Picture a tyrosine on the face of a β-strand, its broad ring carrying a single hydroxyl. It is the only aromatic residue in the patch we care about, so a binder can use it in two ways, by laying something greasy against the ring or by offering the hydroxyl a hydrogen bond. It belongs to an F5/8 type C domain-containing protein from a Deltaproteobacteria bacterium, and the binder we follow is a 66-residue minibinder of three helices.

The target sequence: MSGQLLNVTRSILTVTGNANLSSWQAGKDALDVLGYAGVRFDFGLKVYVLQGVTSPDVTVKLYTSMYNDDNDGTWVLLGSFAQVTASNTTKTLSVTSGVLRYVKWKIEYTDMTLVSFEVLGVAW
The starting binder: FNNFLSKEQLVKALSNMSPRQREQFVAQLREKMGAGEGIASTKPAHQRAFERMIDEALRRVEEAEQ

Predicted starting complex, target first:
């Protein structure tokens, strides 16, 4: 079985910083991964642009749930990409268990005014 | 209007994107910078300079690919 491509962000996404120092993908926009045959997911993060005031950083995390609602309590941390401190940076995250029906992103940051990124993956 | 991106940073970022990704990124950037309507705290001259920088960066990247 060759790997199946997926795009958690669906497109390149641009996010501006806020006072809560984090931003969530809306649950209704989460990627539905029901029906993928594999049990392994290899995710890739590409940060194209990272701008901030002094020393910006971004940490992208993936969460999973059986439901695509906006109740943050239903989403379980699946894994975290290593922190990004520069534009044009790639990180990977491999997951071998625990992926439920839906996957969405969260970004956590400091000193960030703007970030542009994409999260792709392969399901095996 | 250098608070977010220099021309060189923008060209480098765009060069790492597909044409479709460039369109999506530029549309999102313009939305965030208030280029569509309702530019709340940004002076119009700064918005026009930013728009010109985007257009110049796109032309430079697209021509380099031809």

That tyrosine is the target's Y48. Around it lie greasy residues, I12, L13, V49, L50 and L114, and many small polar ones, among them T14, T16, Q51, N88, T113 and S116. Charge is scarce, with K46 the only base and E118 the only acid. The binder covers this patch with its first loop, helix 1 and helix 2, while helix 3 sits mostly behind them. Nothing you will hear about has been measured at a bench: the structures and the binding outcomes alike are computed by models. Each round applies one or more substitutions to the running best, and only a design that beats it replaces it.

The first round makes three substitutions, N16E, M17F and Q28I. In the starting design, N16 on helix 1 only grazes the target's Y48 and N88. M17, in the loop between helices 1 and 2, rests against I12 and Y48. Q28, on helix 2, has the richest set of contacts: its side chain hydrogen-bonds to the backbone of I12 and T14 and to T14 itself, and lies against L13 and T14. The variant is far inferior by the score, and the start remains the running best. The model finds no placement it trusts, so there are no new contacts to read. Isoleucine cannot make Q28's hydrogen bonds, which may be part of the trouble, but three changes came together and the blame can't be divided.

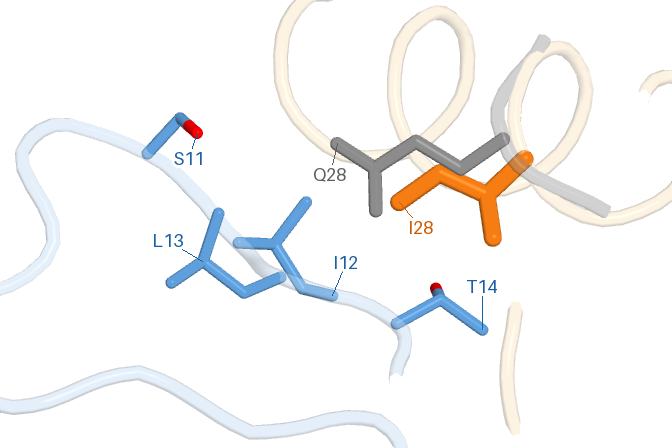
Q28I, with the old side chain gray, the new one orange and the target's S11, I12, L13 and T14 blue, the variant laid onto the earlier design's pose. Throughout, dashed lines are the polar contacts of just the one model drawn; the text follows the consensus of the predictions, so the two can differ.

Next comes a single substitution, Q21E. Q21 sits on helix 2 and hydrogen-bonds to both Y48 and E118 of the target. Glutamate is almost the same size as glutamine but carries a negative charge. This is predicted to be very harmful, and the running best stays put. Again no trustworthy pose emerges. The likely reason is charge: the new acid would face E118, and like charges repel.

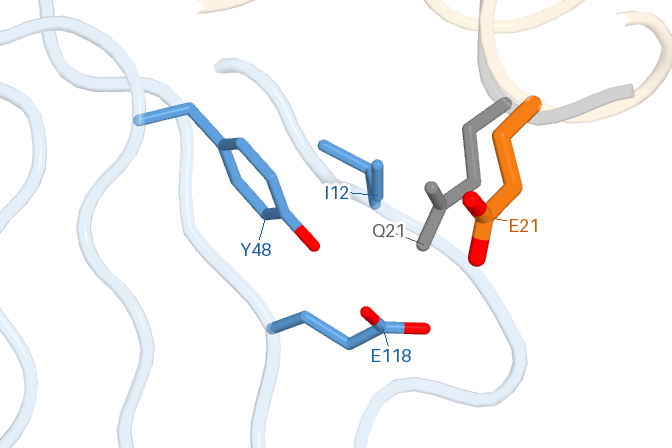
Q21E beside the target's I12, Y48 and E118.

Now helix 1, with Q9H. Q9 makes one hydrogen bond, to the target's Q51, and histidine is also polar and can also hydrogen-bond. The variant is expected to be a far weaker binder, so it is set aside. The model offers no reliable placement, and the contacts don't tell us why so modest a swap should cost so much.

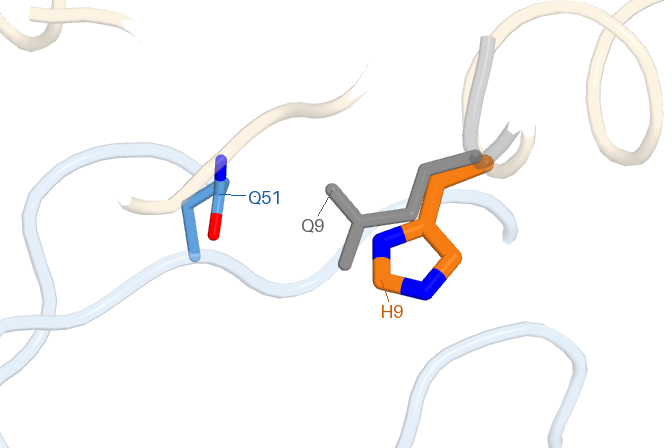
Q9H beside the target's Q51.

The following round pairs K32I with H46E. K32, toward the end of helix 2, lies against the target's T14 and T16. H46, on helix 3, has no steady contact with the target. This pair is superior by the score and becomes the running best. I32 keeps T16 but not T14, E46 still touches nothing, and Q21 now also rests on I12. A plausible reading is that the lysine's charge had no partner among these threonines, so a greasy side chain suits the spot better. H46E came along, though, and its share is unknown.

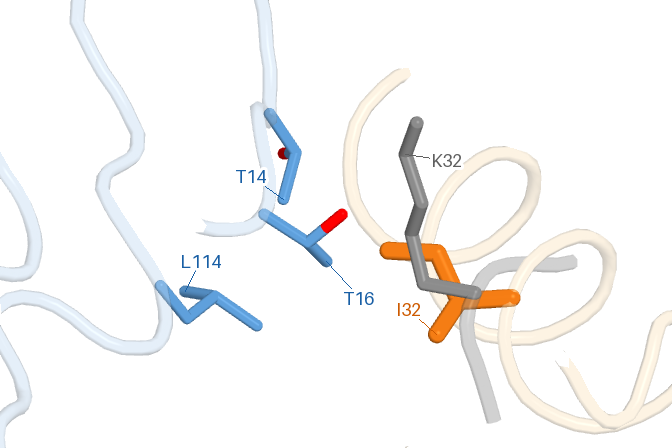
K32I beside the target's T14, T16 and L114.

On that new background we try L5P. L5 is in the first loop, against the target's Q51. Proline is greasy too, but smaller and more rigid. The substitution is predicted to be harmless, roughly level with the running best, which is kept. P5 moves its contact from Q51 to V49. Elsewhere K12 reaches N88 and A13 reaches Y48, while Q21 lets go of I12. Perhaps it matters little because the position stays nonpolar.

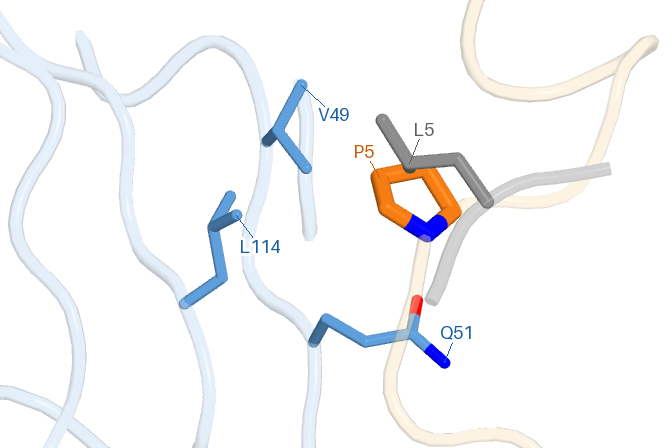
L5P beside the target's V49, Q51 and L114.

Back to helix 2 for Q28E, on its own this time. Q28 still holds the backbone of I12 and T14, and T14 itself, through side-chain hydrogen bonds. The variant is far inferior by the score, and the running best is unchanged. No dependable pose comes back. Since glutamate and glutamine are so close in size, the added charge is the likelier culprit.

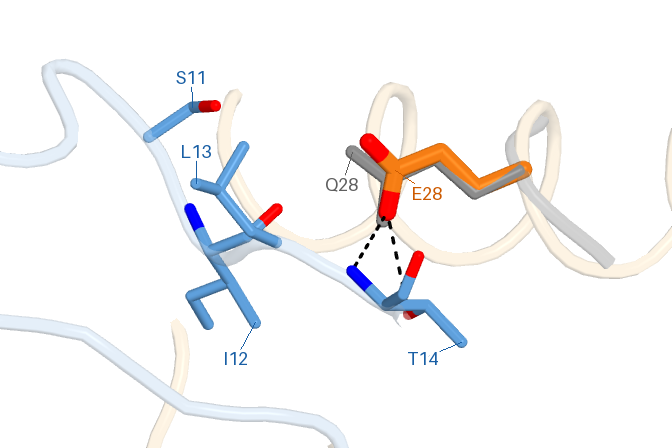
Q28E beside the target's S11, I12, L13 and T14.

The next round has three substitutions: F4Q, Q24R and F25L. F4, in the first loop, rests on the target's T113 and L114. Q24 only brushes S11 and I12. F25, its neighbor on helix 2, covers I12, V49 and S116. Together they are expected to give a much weaker binder, and they go no further. The pose can't be trusted, so contacts are no guide. Losing two aromatic rings from greasy surroundings may well hurt, though Q24R could contribute too.

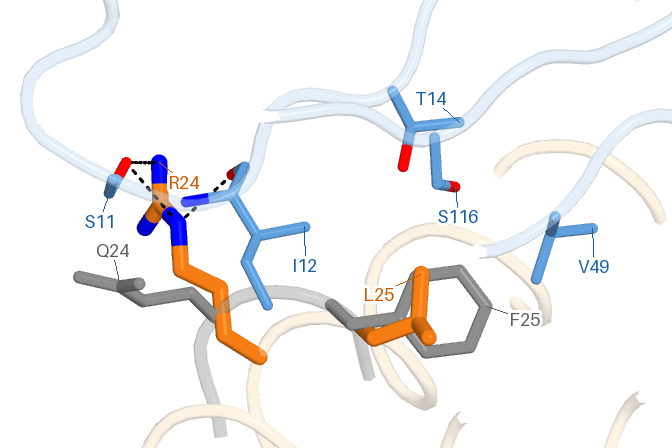
F25L and Q24R beside the target's S11, I12, T14, V49 and S116.

Another three follow: F4L, Q21A and I32K, the last restoring the original lysine. F4 touches T113 and L114, Q21 rests on I12 and hydrogen-bonds to Y48 and E118, and I32 sits on T16. The combination is predicted to be badly harmful, and the running best holds. This time there is a pose to inspect. L4 keeps only a backbone hydrogen bond to Q51, and A21 merely skims I12. K32 gains contact with T14 and a hydrogen bond to its backbone, while N16 loses its hydrogen bond to N88. Alanine is too small and too nonpolar to replace what Q21 did, which probably counts, but no single change can be singled out.

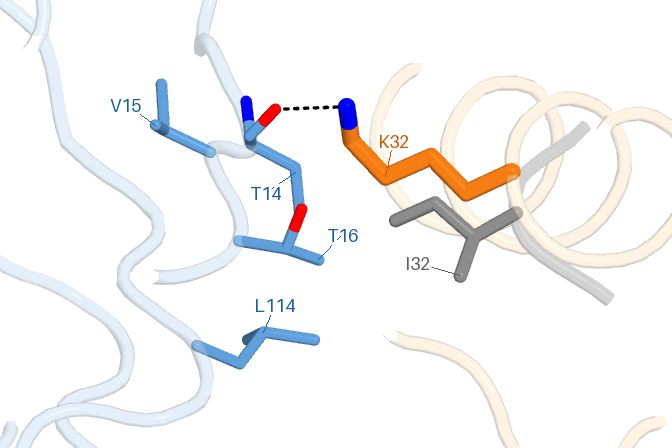
I32K beside the target's T14, V15, T16 and L114.

Position 4 returns with F4W, alongside Q21M. The old contacts are the same: F4 on T113 and L114, Q21 on I12 with hydrogen bonds to Y48 and E118. The pair is inferior by the score, plainly though not drastically, so the running best stays. W4 keeps L114 and adds a backbone hydrogen bond to Q51, and L5 finds V49. M21 lies on Y48 but has lost both hydrogen bonds, which methionine's side chain is poorly suited to replace. That may be the cost, if the tryptophan isn't.

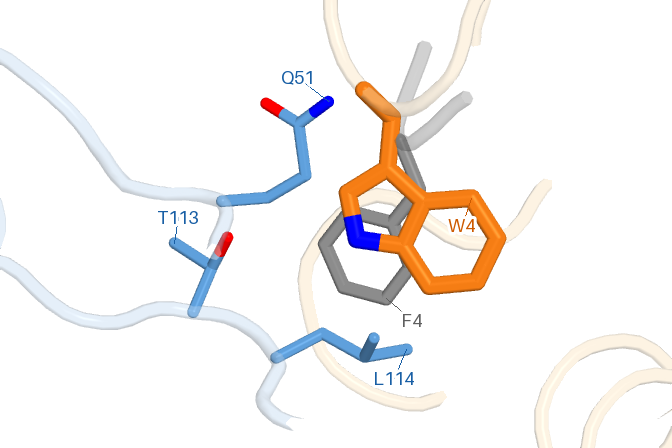
F4W beside the target's Q51, T113 and L114.

Two neighbors on helix 2 change next, Q24E and F25Y. Q24 grazes S11 and I12, and F25 covers I12, V49 and S116. This design is expected to be a weaker binder, and it is not carried forward. Y25 keeps I12 and S116 and even gains a hydrogen bond to S116, but it gives up V49. E24 only skims S11, Q21 loses its bond to Y48, and L5 picks up V49. One possible reason is that a polar hydroxyl sits less happily among greasy residues than plain phenylalanine does. The Q24E change clouds the picture.

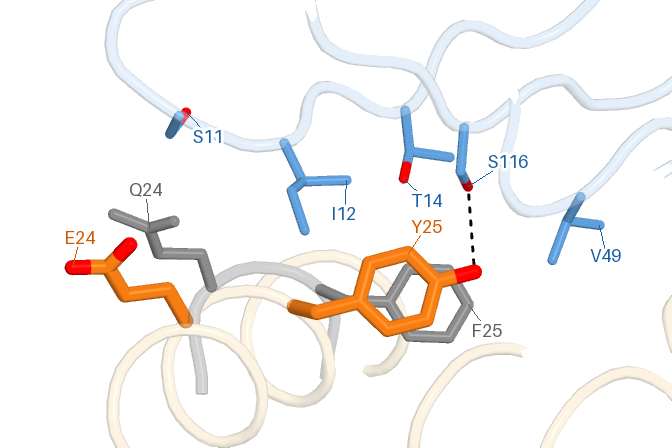
F25Y and Q24E beside the target's S11, I12, T14, V49 and S116.

Then F1M, M17F and F25M. F1 has no steady contact with the target, M17 rests on I12 and Y48, and F25 on I12, V49 and S116. The result is far inferior by the score, and we keep what we have. The whole binder shifts. F17 spreads over I12, Y48, V49 and S116, while M25 ends up on T14 and L114. L5 reaches L114, Q9's backbone bonds to Q51, and N16 meets V49 but loses Y48 and its hydrogen bond to N88. F4 leaves L114. Possibly the bulkier F17 takes space that F25 had filled. More contact at one position clearly doesn't guarantee a better prediction.

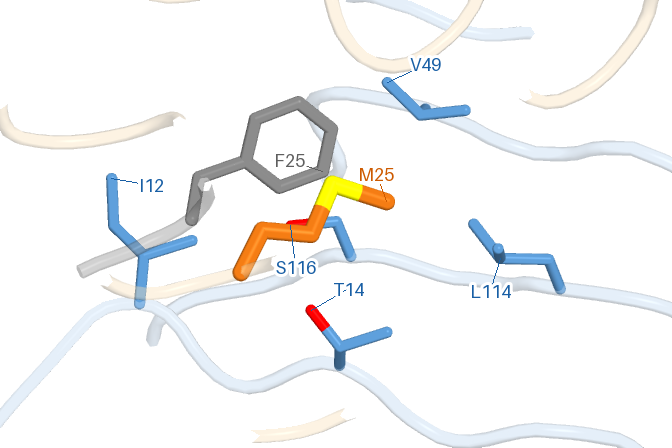
F25M beside the target's I12, T14, V49, L114 and S116.

Here is F4W again, now alone. F4 sits on T113 and L114 as before. By itself the substitution is predicted to be harmless, about level with the running best, which stays. W4 rests on L114 and its backbone bonds to Q51. A large aromatic has replaced a large aromatic, which probably explains the calm. It also points back to Q21M as the likely burden in the earlier pair.

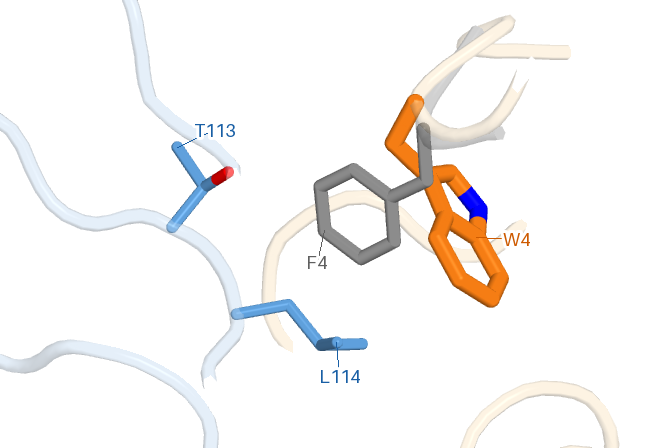
F4W beside the target's T113 and L114.

L29A trims helix 2. L29 only grazes T14 and L114. The smaller residue makes almost no difference by the score, and the running best is retained. A29 still skims L114, yet the pose shifts: F4 trades L114 for P56, L5 touches V49, and Q9's backbone bonds to N88. Leucine was doing little here, so its loss probably costs little.

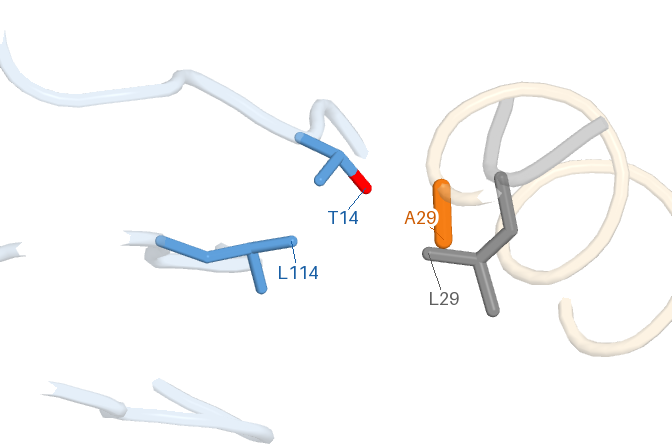
L29A beside the target's T14 and L114.

Q9L comes with M53K. Q9 now just brushes Q51, and M53, on helix 3, has no steady target contact. The pair is expected to bind about as well as the running best, and isn't adopted. L9 skims V49, Q51 and S87, K53 touches nothing, and Q21 loses I12. So a greasy side chain appears tolerable at position 9, perhaps because V49 is close by, whereas histidine was not.

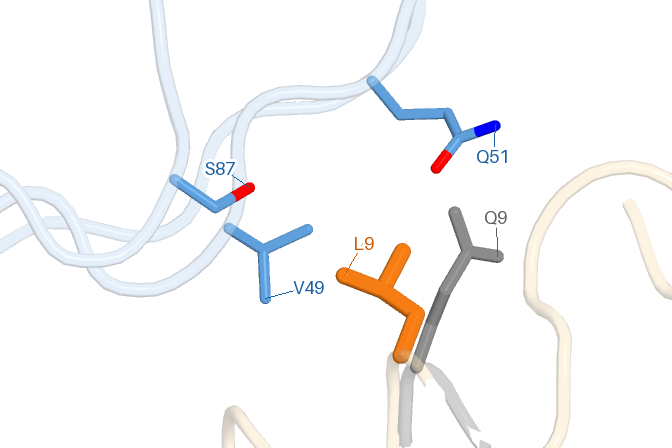
Q9L beside the target's V49, Q51 and S87.

Three substitutions arrive together: N3P, L29Y and I39P. N3 and I39 are in loops with no steady target contact, and L29 grazes T14 and L114. This trio is superior by the score and becomes the running best. None of the three gains a firm contact, as Y29 only skims L114. The changes lie elsewhere. L5 adds V49, Q21 adds Y48, and N16 rests on N88 but loses Y48 and its hydrogen bond to N88, while F25 leaves V49. Proline's rigidity may steady the two loops, but these contacts can't show it, nor say which substitution helps.

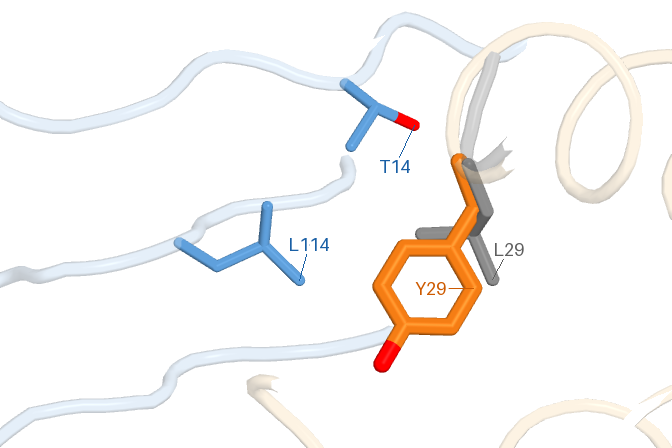
L29Y beside the target's T14 and L114.

On this background come F4M and Q28A. F4 now covers T16, T113 and L114, with a backbone hydrogen bond to Q51. Q28 still bonds through its side chain to the backbone of I12 and T14 and to T14. The pair is predicted to be severely harmful, so the running best stands. M4 keeps only the backbone bond, and A28 barely meets T14. F1 reaches T113 and P3 reaches L114, but L5 loses Q51 and Q24 loses I12. Alanine can't hydrogen-bond through its side chain, a likely part of the loss, though F4M shares the round.

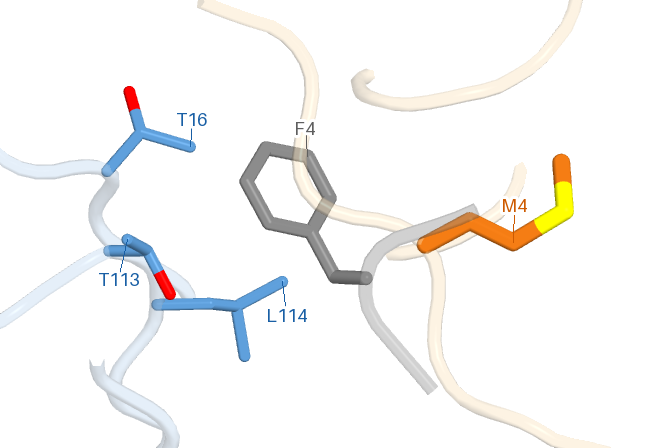
F4M beside the target's T16, T113 and L114.

And now L5I. L5 touches V49, Q51 and L114. Isoleucine is equally greasy and equally large, only branched differently. It is expected to be a stronger binder than the running best, and it takes over. I5 rests on V49, Q51 and S87, and its backbone bonds to Q51. F4 moves from T113 and L114 to P56, Q9's backbone bonds to N88, K12 meets N88, and N16 no longer rests on N88. The different shape may simply fit better beside V49.

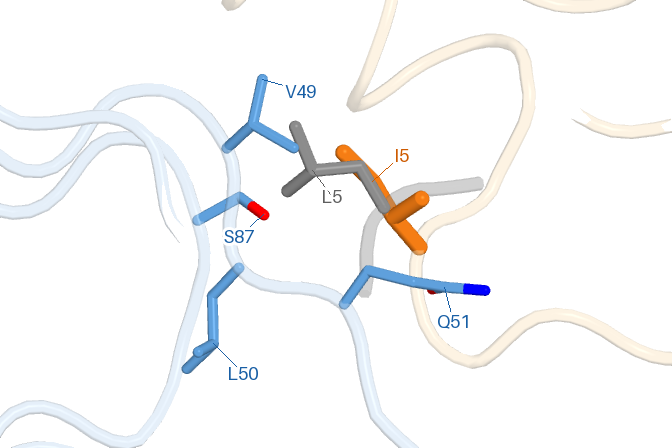
L5I beside the target's V49, L50, Q51 and S87, the old binder laid onto the new pose.

That is where the rounds end, and this design is the overall best, far superior to the start by the score. It carries N3P, L5I, L29Y, K32I, I39P and H46E.

The best design: FNPFISKEQLVKALSNMSPRQREQFVAQYREIMGAGEGPASTKPAEQRAFERMIDEALRRVEEAEQ

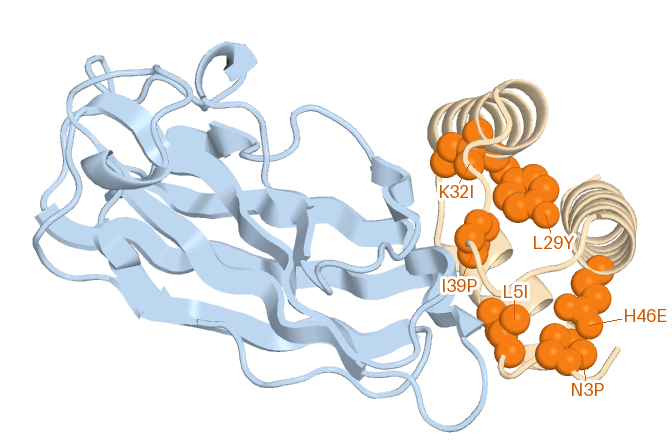
The whole complex, target pale blue and binder pale orange, with the side chains that differ from the start as orange spheres.

So what does this target want? The predictions favor, above all, neutral hydrogen-bonding side chains in the middle of helix 2. Glutamine at 28, holding I12 and T14, loses badly in every round that replaces it, and glutamate does so alone. Glutamine at 21, near Y48 and E118, is much the same: glutamate fails alone, and methionine and alanine appear only in losing combinations. Keep acids away from E118.

Beside them, F25 covers V49 and S116. Leucine, tyrosine and methionine all lose there, always in company, so phenylalanine is the cautious choice. M17, on I12 and Y48, is similar, as phenylalanine there appears only in two heavily losing combinations. At position 4 a large aromatic looks right: tryptophan is harmless alone, while glutamine, leucine and methionine turn up only in rounds that fail badly.

Position 5 wants something greasy beside V49 and Q51, with isoleucine ahead of leucine, and proline about level with leucine. Position 9 accepts glutamine and probably leucine, but not histidine. Position 32, by T14 and T16, seems to prefer isoleucine to lysine, though neither swap was tested alone. Position 29 is forgiving, and the prolines at 3 and 39 come recommended only as part of their trio.

What to avoid, then, is charge where the target offers no partner, small or greasy stand-ins for the two glutamines, and any assumption that more contact means better binding.